Scientist: What is the target, and where does the 76-residue minibinder sit on it?

Target sequence: MSLEHLDVGVDSPMFMIRKLRFVTSNVGKLAEAQDFLLPAGLTVEGVSRDIILQVVEPQSPSLKTISSSKLEQVLSLFDDDGVPTFVEDAGLFIEAWGGFPGPFSSFAHSTLGCSGLISLMRGLSDRRAHFKAVIAMHLDGQTHHFEGRIDGSIAQSIDGDEGFGFDPIFIPEGESSTFARLGDSYKRRHSHRTRALENLLRLLVQDE

Starting binder: PSIADLFKLFQEYYEYLEASGADDFDFDRFAELMDEFGIDDDDFDIDDLEASVDDDESAIDKLLRVFAVMLERLAQ

Predicted complex (target, then binder):
């Protein structure tokens, strides 16, 4: 730790932050955030089902718009207790399909599933894809956005049983196995979500 | 039709709903957009798509249901 951090920390509430609130219905997303931020001394808490049920997932072609809308809804439900609060929207983008499903990944997963998506990709040579996440966080009366992306490809077949969503069909760049085969310990350190969380953490602990 | 074409069709109709503020799904206009993307009755019958939605659904929910039907048929 440098003296520059200590000097900035005296004037910045970010160095006093020990707890964050992550509003999500997805236990996998919550677990990823908890595992990533705990070594930095940050406790990530979820919220009750009653609160989750009051947040309407908007339909939009923009992850940033969705994350922003979710955050606004969440903030209307809480008295400001000083705990930084964030939400996240993420999706799988397939290059040959102009980015589909993208922000509509939950819809695509609930309708097509991994098997349907694999079937639709049968015979395609261009299998490039990426996962992207956008976090929206309220801190000290301000909204911040953090993006994370990991490039890869769509597998020829479903593989692995860890993780969630389209993890069984996505092979991250530099690997030969899907997220679901590589497992939760890999994904919680090497994902679009952890890359977005790195930028969030940089805001909280680094001074520029 | 490709998934990319269907996705563009979906996005174009979504933008129309946002711009117009329409509260119901206009199947005539959707069919016109289908034609613009080269998607015709041989690919998808508009009457079958119309039958796939419930009258009490919002315009956005109808769009998503229509899109789901189209995707499921391509997956087969």
């Amino acid at each position: 730790m440098s003296l520059e951090h200590l000097d900035v920390g005296v004037d910045s509430p970010m160095f006093m932050i020990r707890k964050l609130r992550f509003v999500t219905s997805n236990v996998g997303k919550l677990a990823e955030a908890q595992d990533f931020l705990l070594p930095a001394g940050l406790t990530v808490e979820g919220v009750s089902r009653d609160i989750i049920l009051q947040v309407v997932e908007p339909q939009s072609p923009s992850l940033k718009t969705i994350s922003s809308s979710k955050l606004e809804q969440v903030l209307s439900l809480f008295d400001d207790d000083g705990v930084p609060t964030f939400v996240e929207d993420a999706g799988l983008f397939i290059e040959a399909w102009g980015g589909f499903p993208g922000p509509f990944s939950s819809f695509a997963h609930s309708t097509l599933g991994c098997s349907g998506l694999i079937s639709l990709m049968r015979g395609l040579s261009d299998r490039r894809a990426h996962f992207k996440a956008v976090i929206a966080m309220h801190l000290d009366g301000q909204t911040h956005h953090f993006e994370g992306r990991i490039d890869g490809s769509i597998a020829q077949s479903i593989d692995g049983d860890e993780g969630f969503g389209f993890d069984p069909i996505f092979i991250p760049e530099g690997e030969s196995s899907t997220f679901a085969r590589l497992g939760d310990s890999y994904k919680r350190r090497h994902s679009h979500r952890t890359r977005a969380l790195e930028n969030l953490l940089r805001l909280l602990v680094q001074d520029e | 039709p490709s998934i990319a074409d269907l996705f563009k069709l979906f996005q174009e109709y979504y933008e129309y709903l946002e711009a117009s503020g329409a509260d119901d799904f206009d199947f005539d206009r959707f069919a016109e957009l289908m034609d613009e993307f080269g998607i015709d009755d041989d690919d998808f019958d508009i009457d079958d798509l119309e039958a796939s939605v419930d009258d009490d659904e919002s315009a956005i929910d109808k769009l998503l249901r229509v899109f789901a039907v189209m995707l499921e048929r391509l997956a087969q």

Colleague: It is a non-canonical purine NTP pyrophosphatase from a Euryarchaeota archaeon. Binder helices 1 and 4 cover target loops bearing Gln59, Pro61, Trp97, Phe100 and Phe104, and a helical surface including Phe107, Leu112 and Leu120. Every structure and binding outcome here comes from computation rather than measurement.

Scientist: Is Ile3Lys + Glu72Val worth making in the binder?

Colleague: Probably not; binding is predicted to fall. No reliable pose emerges. Ile3, in helix 1, rests against target Trp97, Phe100 and Leu120, while Glu72, in helix 4, only grazes the target. Burying lysine's charge may be the cost, though the changes aren't separated.

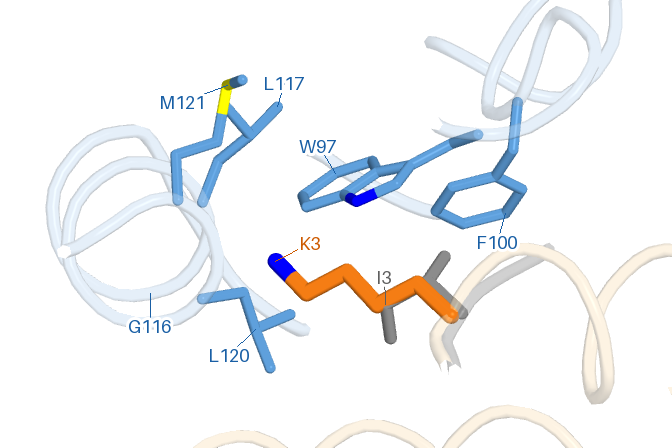
Ile3Lys laid onto the earlier pose, with the old side chain gray, the new one orange, and target residues including Trp97, Phe100 and Leu120 blue. Dashes in these pictures mark polar contacts in a single prediction; some don't hold up in repeat predictions, and the text doesn't count them.

Scientist: How would you characterise the impact of Leu71Met on the bound state?

Colleague: It is essentially unaltered in the model. Either side chain on helix 4 meets target Phe100 and Leu112, so methionine seems an equivalent hydrophobic filler.

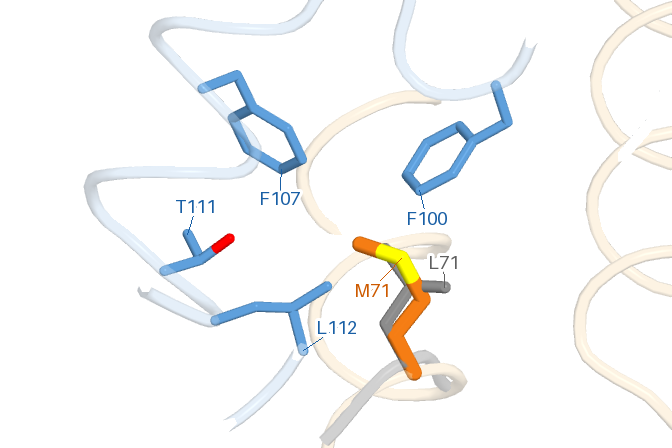
Leu71Met beside target Phe100, Phe107 and Leu112.

Scientist: Does Glu72Asp sacrifice binding strength?

Colleague: No, predicted strength is preserved. Glutamate brushes target Thr111 and Leu112, and the shorter aspartate only Leu112. Neither acid appears to contribute much.

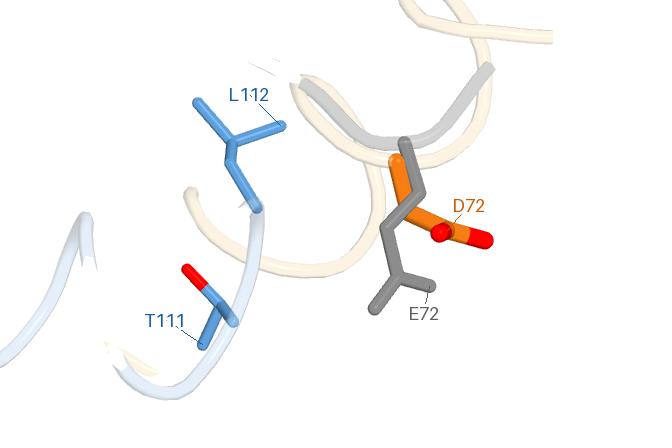
Glu72Asp near target Thr111 and Leu112.

Scientist: Does Tyr14Phe weaken or strengthen binding?

Colleague: Neither; computed binding is steady. Without its hydroxyl, this helix 1 ring keeps target Pro61 and adds Gln59 and Ser60, to no evident benefit.

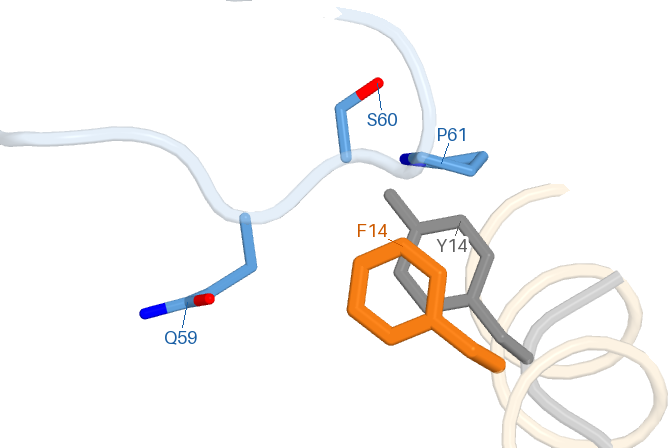
Tyr14Phe with target Gln59, Ser60 and Pro61.

Scientist: Would Phe7Asp be worthwhile?

Colleague: Probably not; weaker binding is expected. The helix 1 phenylalanine lies across target Gly98, Gly99, Phe100 and Phe104, and with aspartate the binder's placement becomes uncertain. A small acid presumably cannot replace a ring covering backbone and aromatic surface.

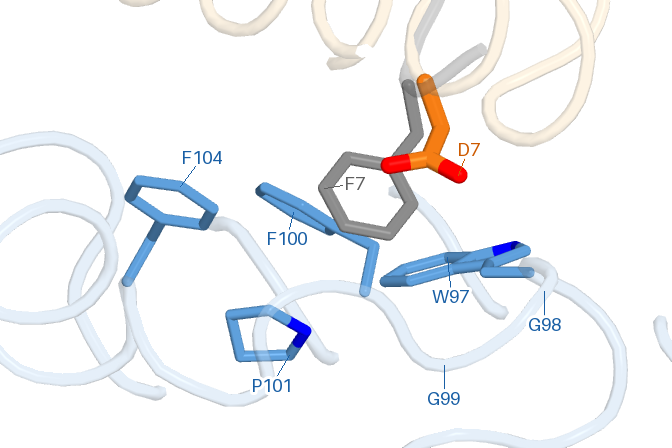
Phe7Asp overlaid on the earlier pose, by target Gly98, Phe100 and Phe104.

Scientist: What does Ile3Glu + Phe67Val do to the bound state?

Colleague: It is predicted to be destabilised, with no dependable pose. Ile3 and helix 4's Phe67 both touch target Phe100, so either the new charge or the lost ring could spoil that packing.

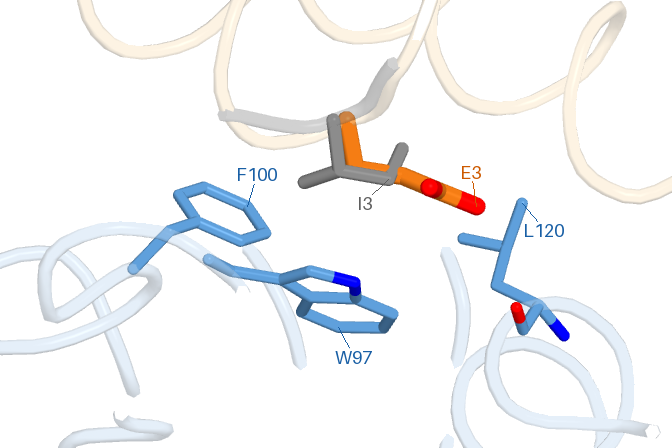
Ile3Glu placed on the earlier pose, by target Trp97, Phe100 and Leu120.

Scientist: Does Phe7Tyr cost any binding strength?

Colleague: No, predicted strength improves, and this design replaces the start as the incumbent, our best so far. The ring still covers target Gly98, Gly99, Phe100 and Phe104, so the contacts don't explain why a hydroxyl helps.

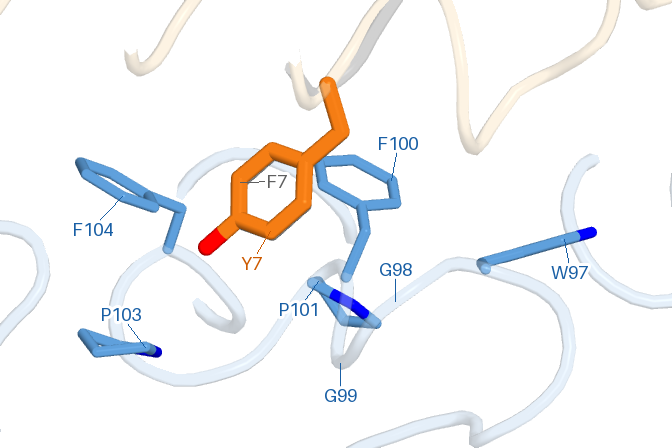
Phe7Tyr against target Gly98, Gly99, Phe100 and Phe104.

Scientist: Is binding weaker or stronger with Leu64Phe + Ala75Leu?

Colleague: Much stronger, by prediction, and both helix 4 changes join the incumbent. Phe64 keeps target Gln59 and Phe107 and adds Phe104. Leu75 loses alanine's backbone hydrogen bond to target Ser119 but reaches Leu112 and Gly116 as well as Leu120. Binder Leu71 also gains target Phe107. Fuller hydrophobic packing is the likely reason, though neither change can be credited alone.

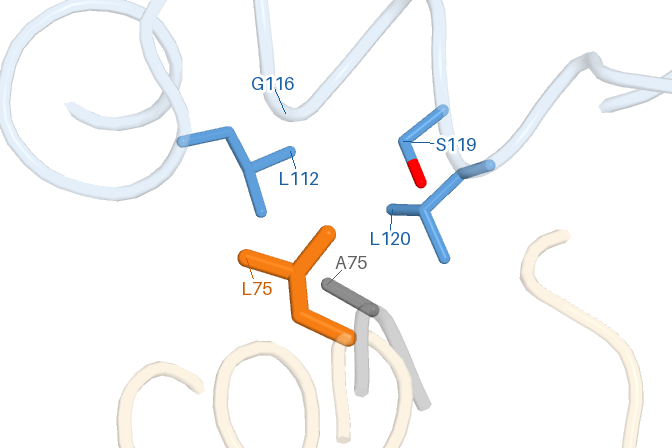
Ala75Leu among target Leu112, Gly116, Ser119 and Leu120.

Scientist: Is Phe67Trp + Leu71Asp worth adding?

Colleague: Probably not; binding is predicted to fall sharply. Both original residues press against target Phe100 and Phe107, and the new design has no convincing placement. Aspartate would bury a charge there, and tryptophan may crowd the rings.

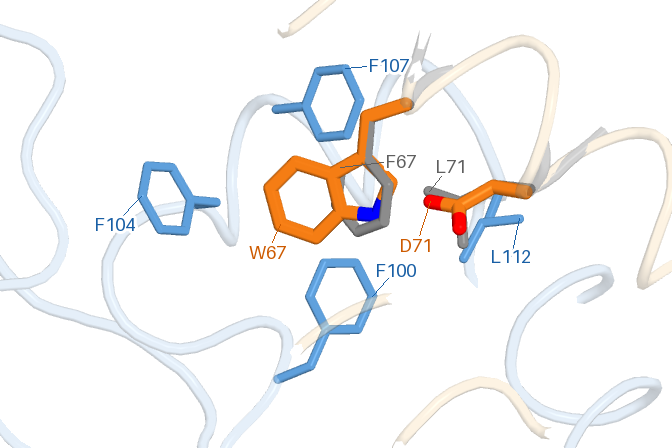
Phe67Trp + Leu71Asp laid onto the earlier pose, by target Phe100 and Phe107.

Scientist: How does Phe10Asn affect the bound state?

Colleague: It is greatly destabilised in the model. Phe10, on helix 1, leans on target Phe104, whereas the small, polar asparagine holds no lasting contact. That aromatic pairing appears important.

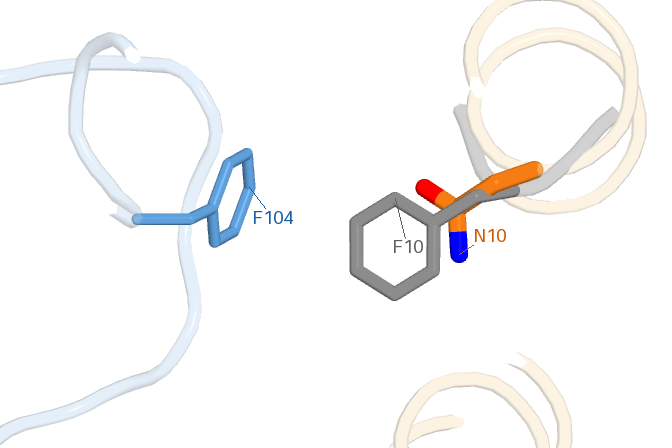
Phe10Asn beside target Phe104.

Scientist: Does Phe67Met + Ala68Leu sacrifice strength?

Colleague: Yes, a large loss is predicted. Met67 keeps target Phe100 but loses Phe107, while Leu68 adds target Thr111 to alanine's contact with Phe107. Binder Phe10 also comes off target Phe104, suggesting that reshaping helix 4 disturbs the wider fit.

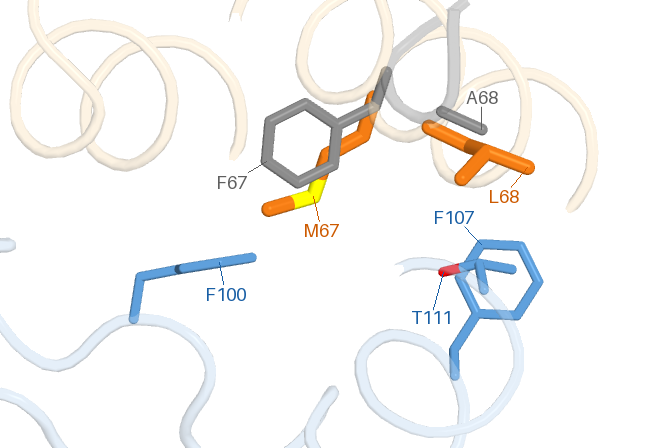
Phe67Met + Ala68Leu with target Phe100, Phe107 and Thr111.

Scientist: Does Tyr7Lys weaken or strengthen binding?

Colleague: It weakens predicted binding greatly and leaves the pose unresolved. Tyrosine covers target Gly98, Phe100 and Phe104, and a flexible, charged chain probably cannot stand in for its flat face.

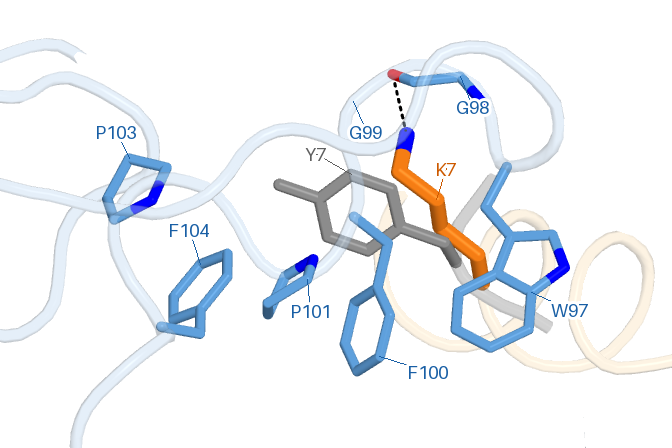
Tyr7Lys near target Gly98, Phe100 and Phe104.

Scientist: What about Ala68Ile + Glu72Leu? Worth it?

Colleague: Probably not; binding is expected to drop. Ile68 reaches beyond target Phe107 to Thr111 and Leu112, Leu72 gains target Leu112, and binder Leu75 gains target Ser119. But binder Phe67 and Leu71 lose target Phe107, and binder Ile3 loses target Phe100. Bulk at 68 may prop the helix away.

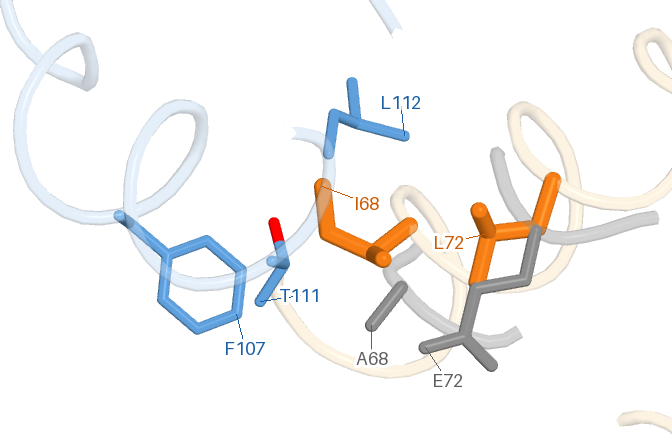
Ala68Ile + Glu72Leu facing target Phe107, Thr111 and Leu112.

Scientist: How would you describe the bound state after Ile3Val?

Colleague: It is predicted to be stabilised, so Val3 enters the incumbent. Valine retains target Trp97, Phe100 and Leu120, and binder Glu72 now meets target Thr111. Perhaps the smaller side chain lets the binder settle better.

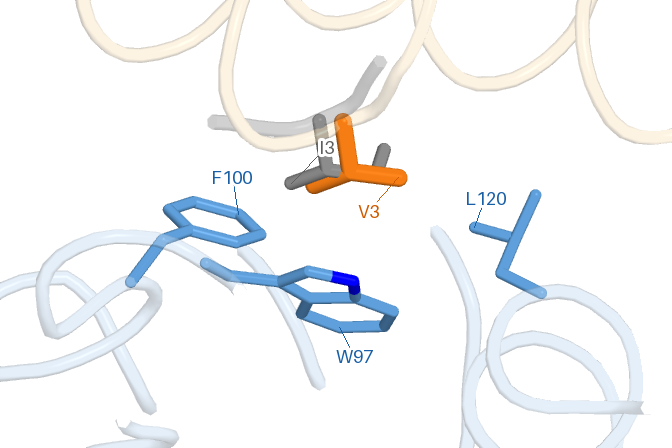
Ile3Val among target Trp97, Phe100 and Leu120.

Scientist: Does Tyr7Arg + Tyr14Ser give up binding strength?

Colleague: Yes, computed strength falls steeply, with no trustworthy pose. In the incumbent, Tyr7 covers target Gly98, Phe100 and Phe104, while Tyr14 touches target Pro61 and hydrogen-bonds to the backbone of Gln59. Removing both rings probably strips helix 1 of much of its grip.

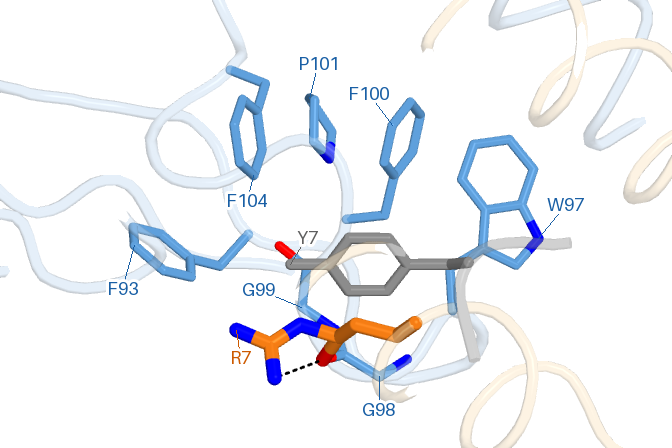
Tyr7Arg beside target Gly98, Phe100 and Phe104.

Scientist: Which way does Tyr7Leu + Leu75Tyr move binding?

Colleague: It is modelled as far weaker, and the binder finds no clear position. Leucine is hydrophobic but lacks Tyr7's flat ring, and tyrosine may be too large for Leu75's place by target Leu112, Gly116 and Leu120. Either could be responsible.

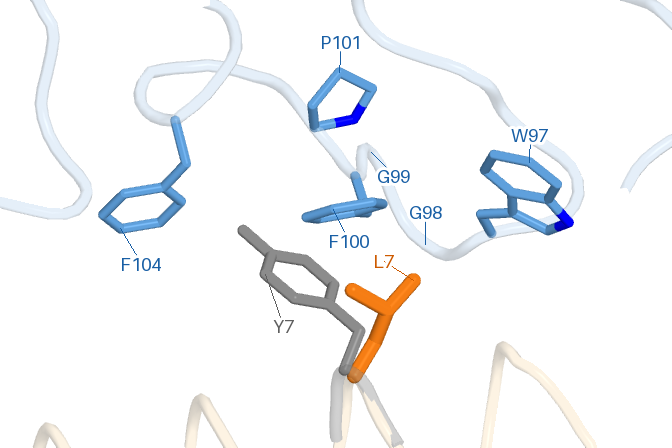
Tyr7Leu overlaid on the earlier pose, by target Gly98, Phe100 and Phe104.

Scientist: Is Tyr14Phe + Glu72Leu worth making?

Colleague: Probably, yes. A gain in binding is predicted, and both are kept. Phe14 trades the hydrogen bond to target Gln59 for packing against it and retains Pro61. Leu72 meets target Thr111 as glutamate does, but without a charge. Binder Leu74 gains target Leu120, while binder Leu75 loses target Leu112. Tyr14Phe alone is neutral in the starting design, and Glu72Leu loses alongside Ala68Ile, so context seems to matter and the credit can't be divided.

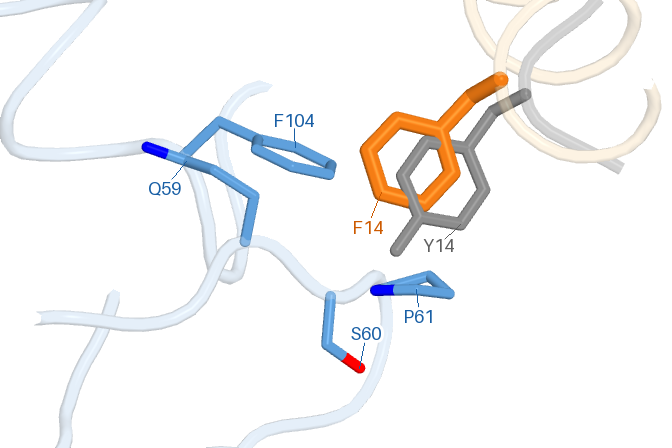
Tyr14Phe with target Gln59, Ser60, Pro61 and Phe104.

Scientist: Which design is best overall?

Colleague: That one, predicted to bind far better than the start, with a confidently modelled interface. It carries Ile3Val + Phe7Tyr + Tyr14Phe + Leu64Phe + Glu72Leu + Ala75Leu.

Final sequence: PSVADLYKLFQEYFEYLEASGADDFDFDRFAELMDEFGIDDDDFDIDDLEASVDDDESAIDKLFRVFAVMLLRLLQ

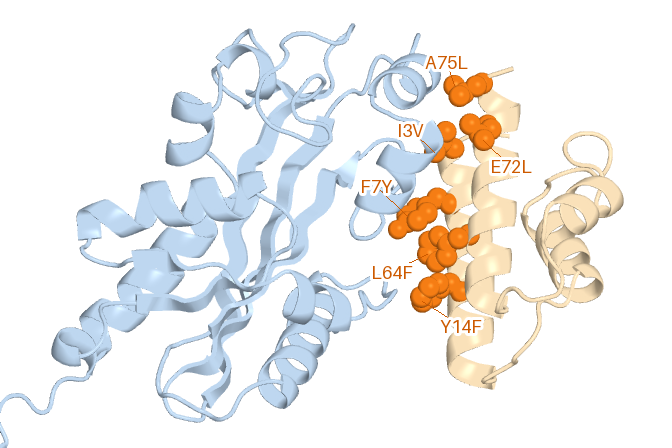
The final complex, with the target pale blue, the binder pale orange and the changed side chains as orange spheres.

Scientist: So what does this target want from a binder?

Colleague: The predictions favour close hydrophobic cover of target Phe100, Phe104 and Phe107. On binder helix 1, that means a compact nonpolar residue at 3, valine over isoleucine, and aromatic rings at 7 and 10, preferably tyrosine at 7. Either phenylalanine or tyrosine serves at 14.

On helix 4, they favour Phe64 together with Leu75, keeping Phe67 and the small Ala68, and leucine or methionine at 71. Position 72 tolerates either acid, though leucine paired with Phe14 does better than glutamate with Tyr14.

They argue against a charge at 7 or a small polar residue at 10. Charges at 3 or 71, replacements for Phe67, bulk at 68 and tyrosine at 75 also look best avoided, though that evidence comes only from paired changes.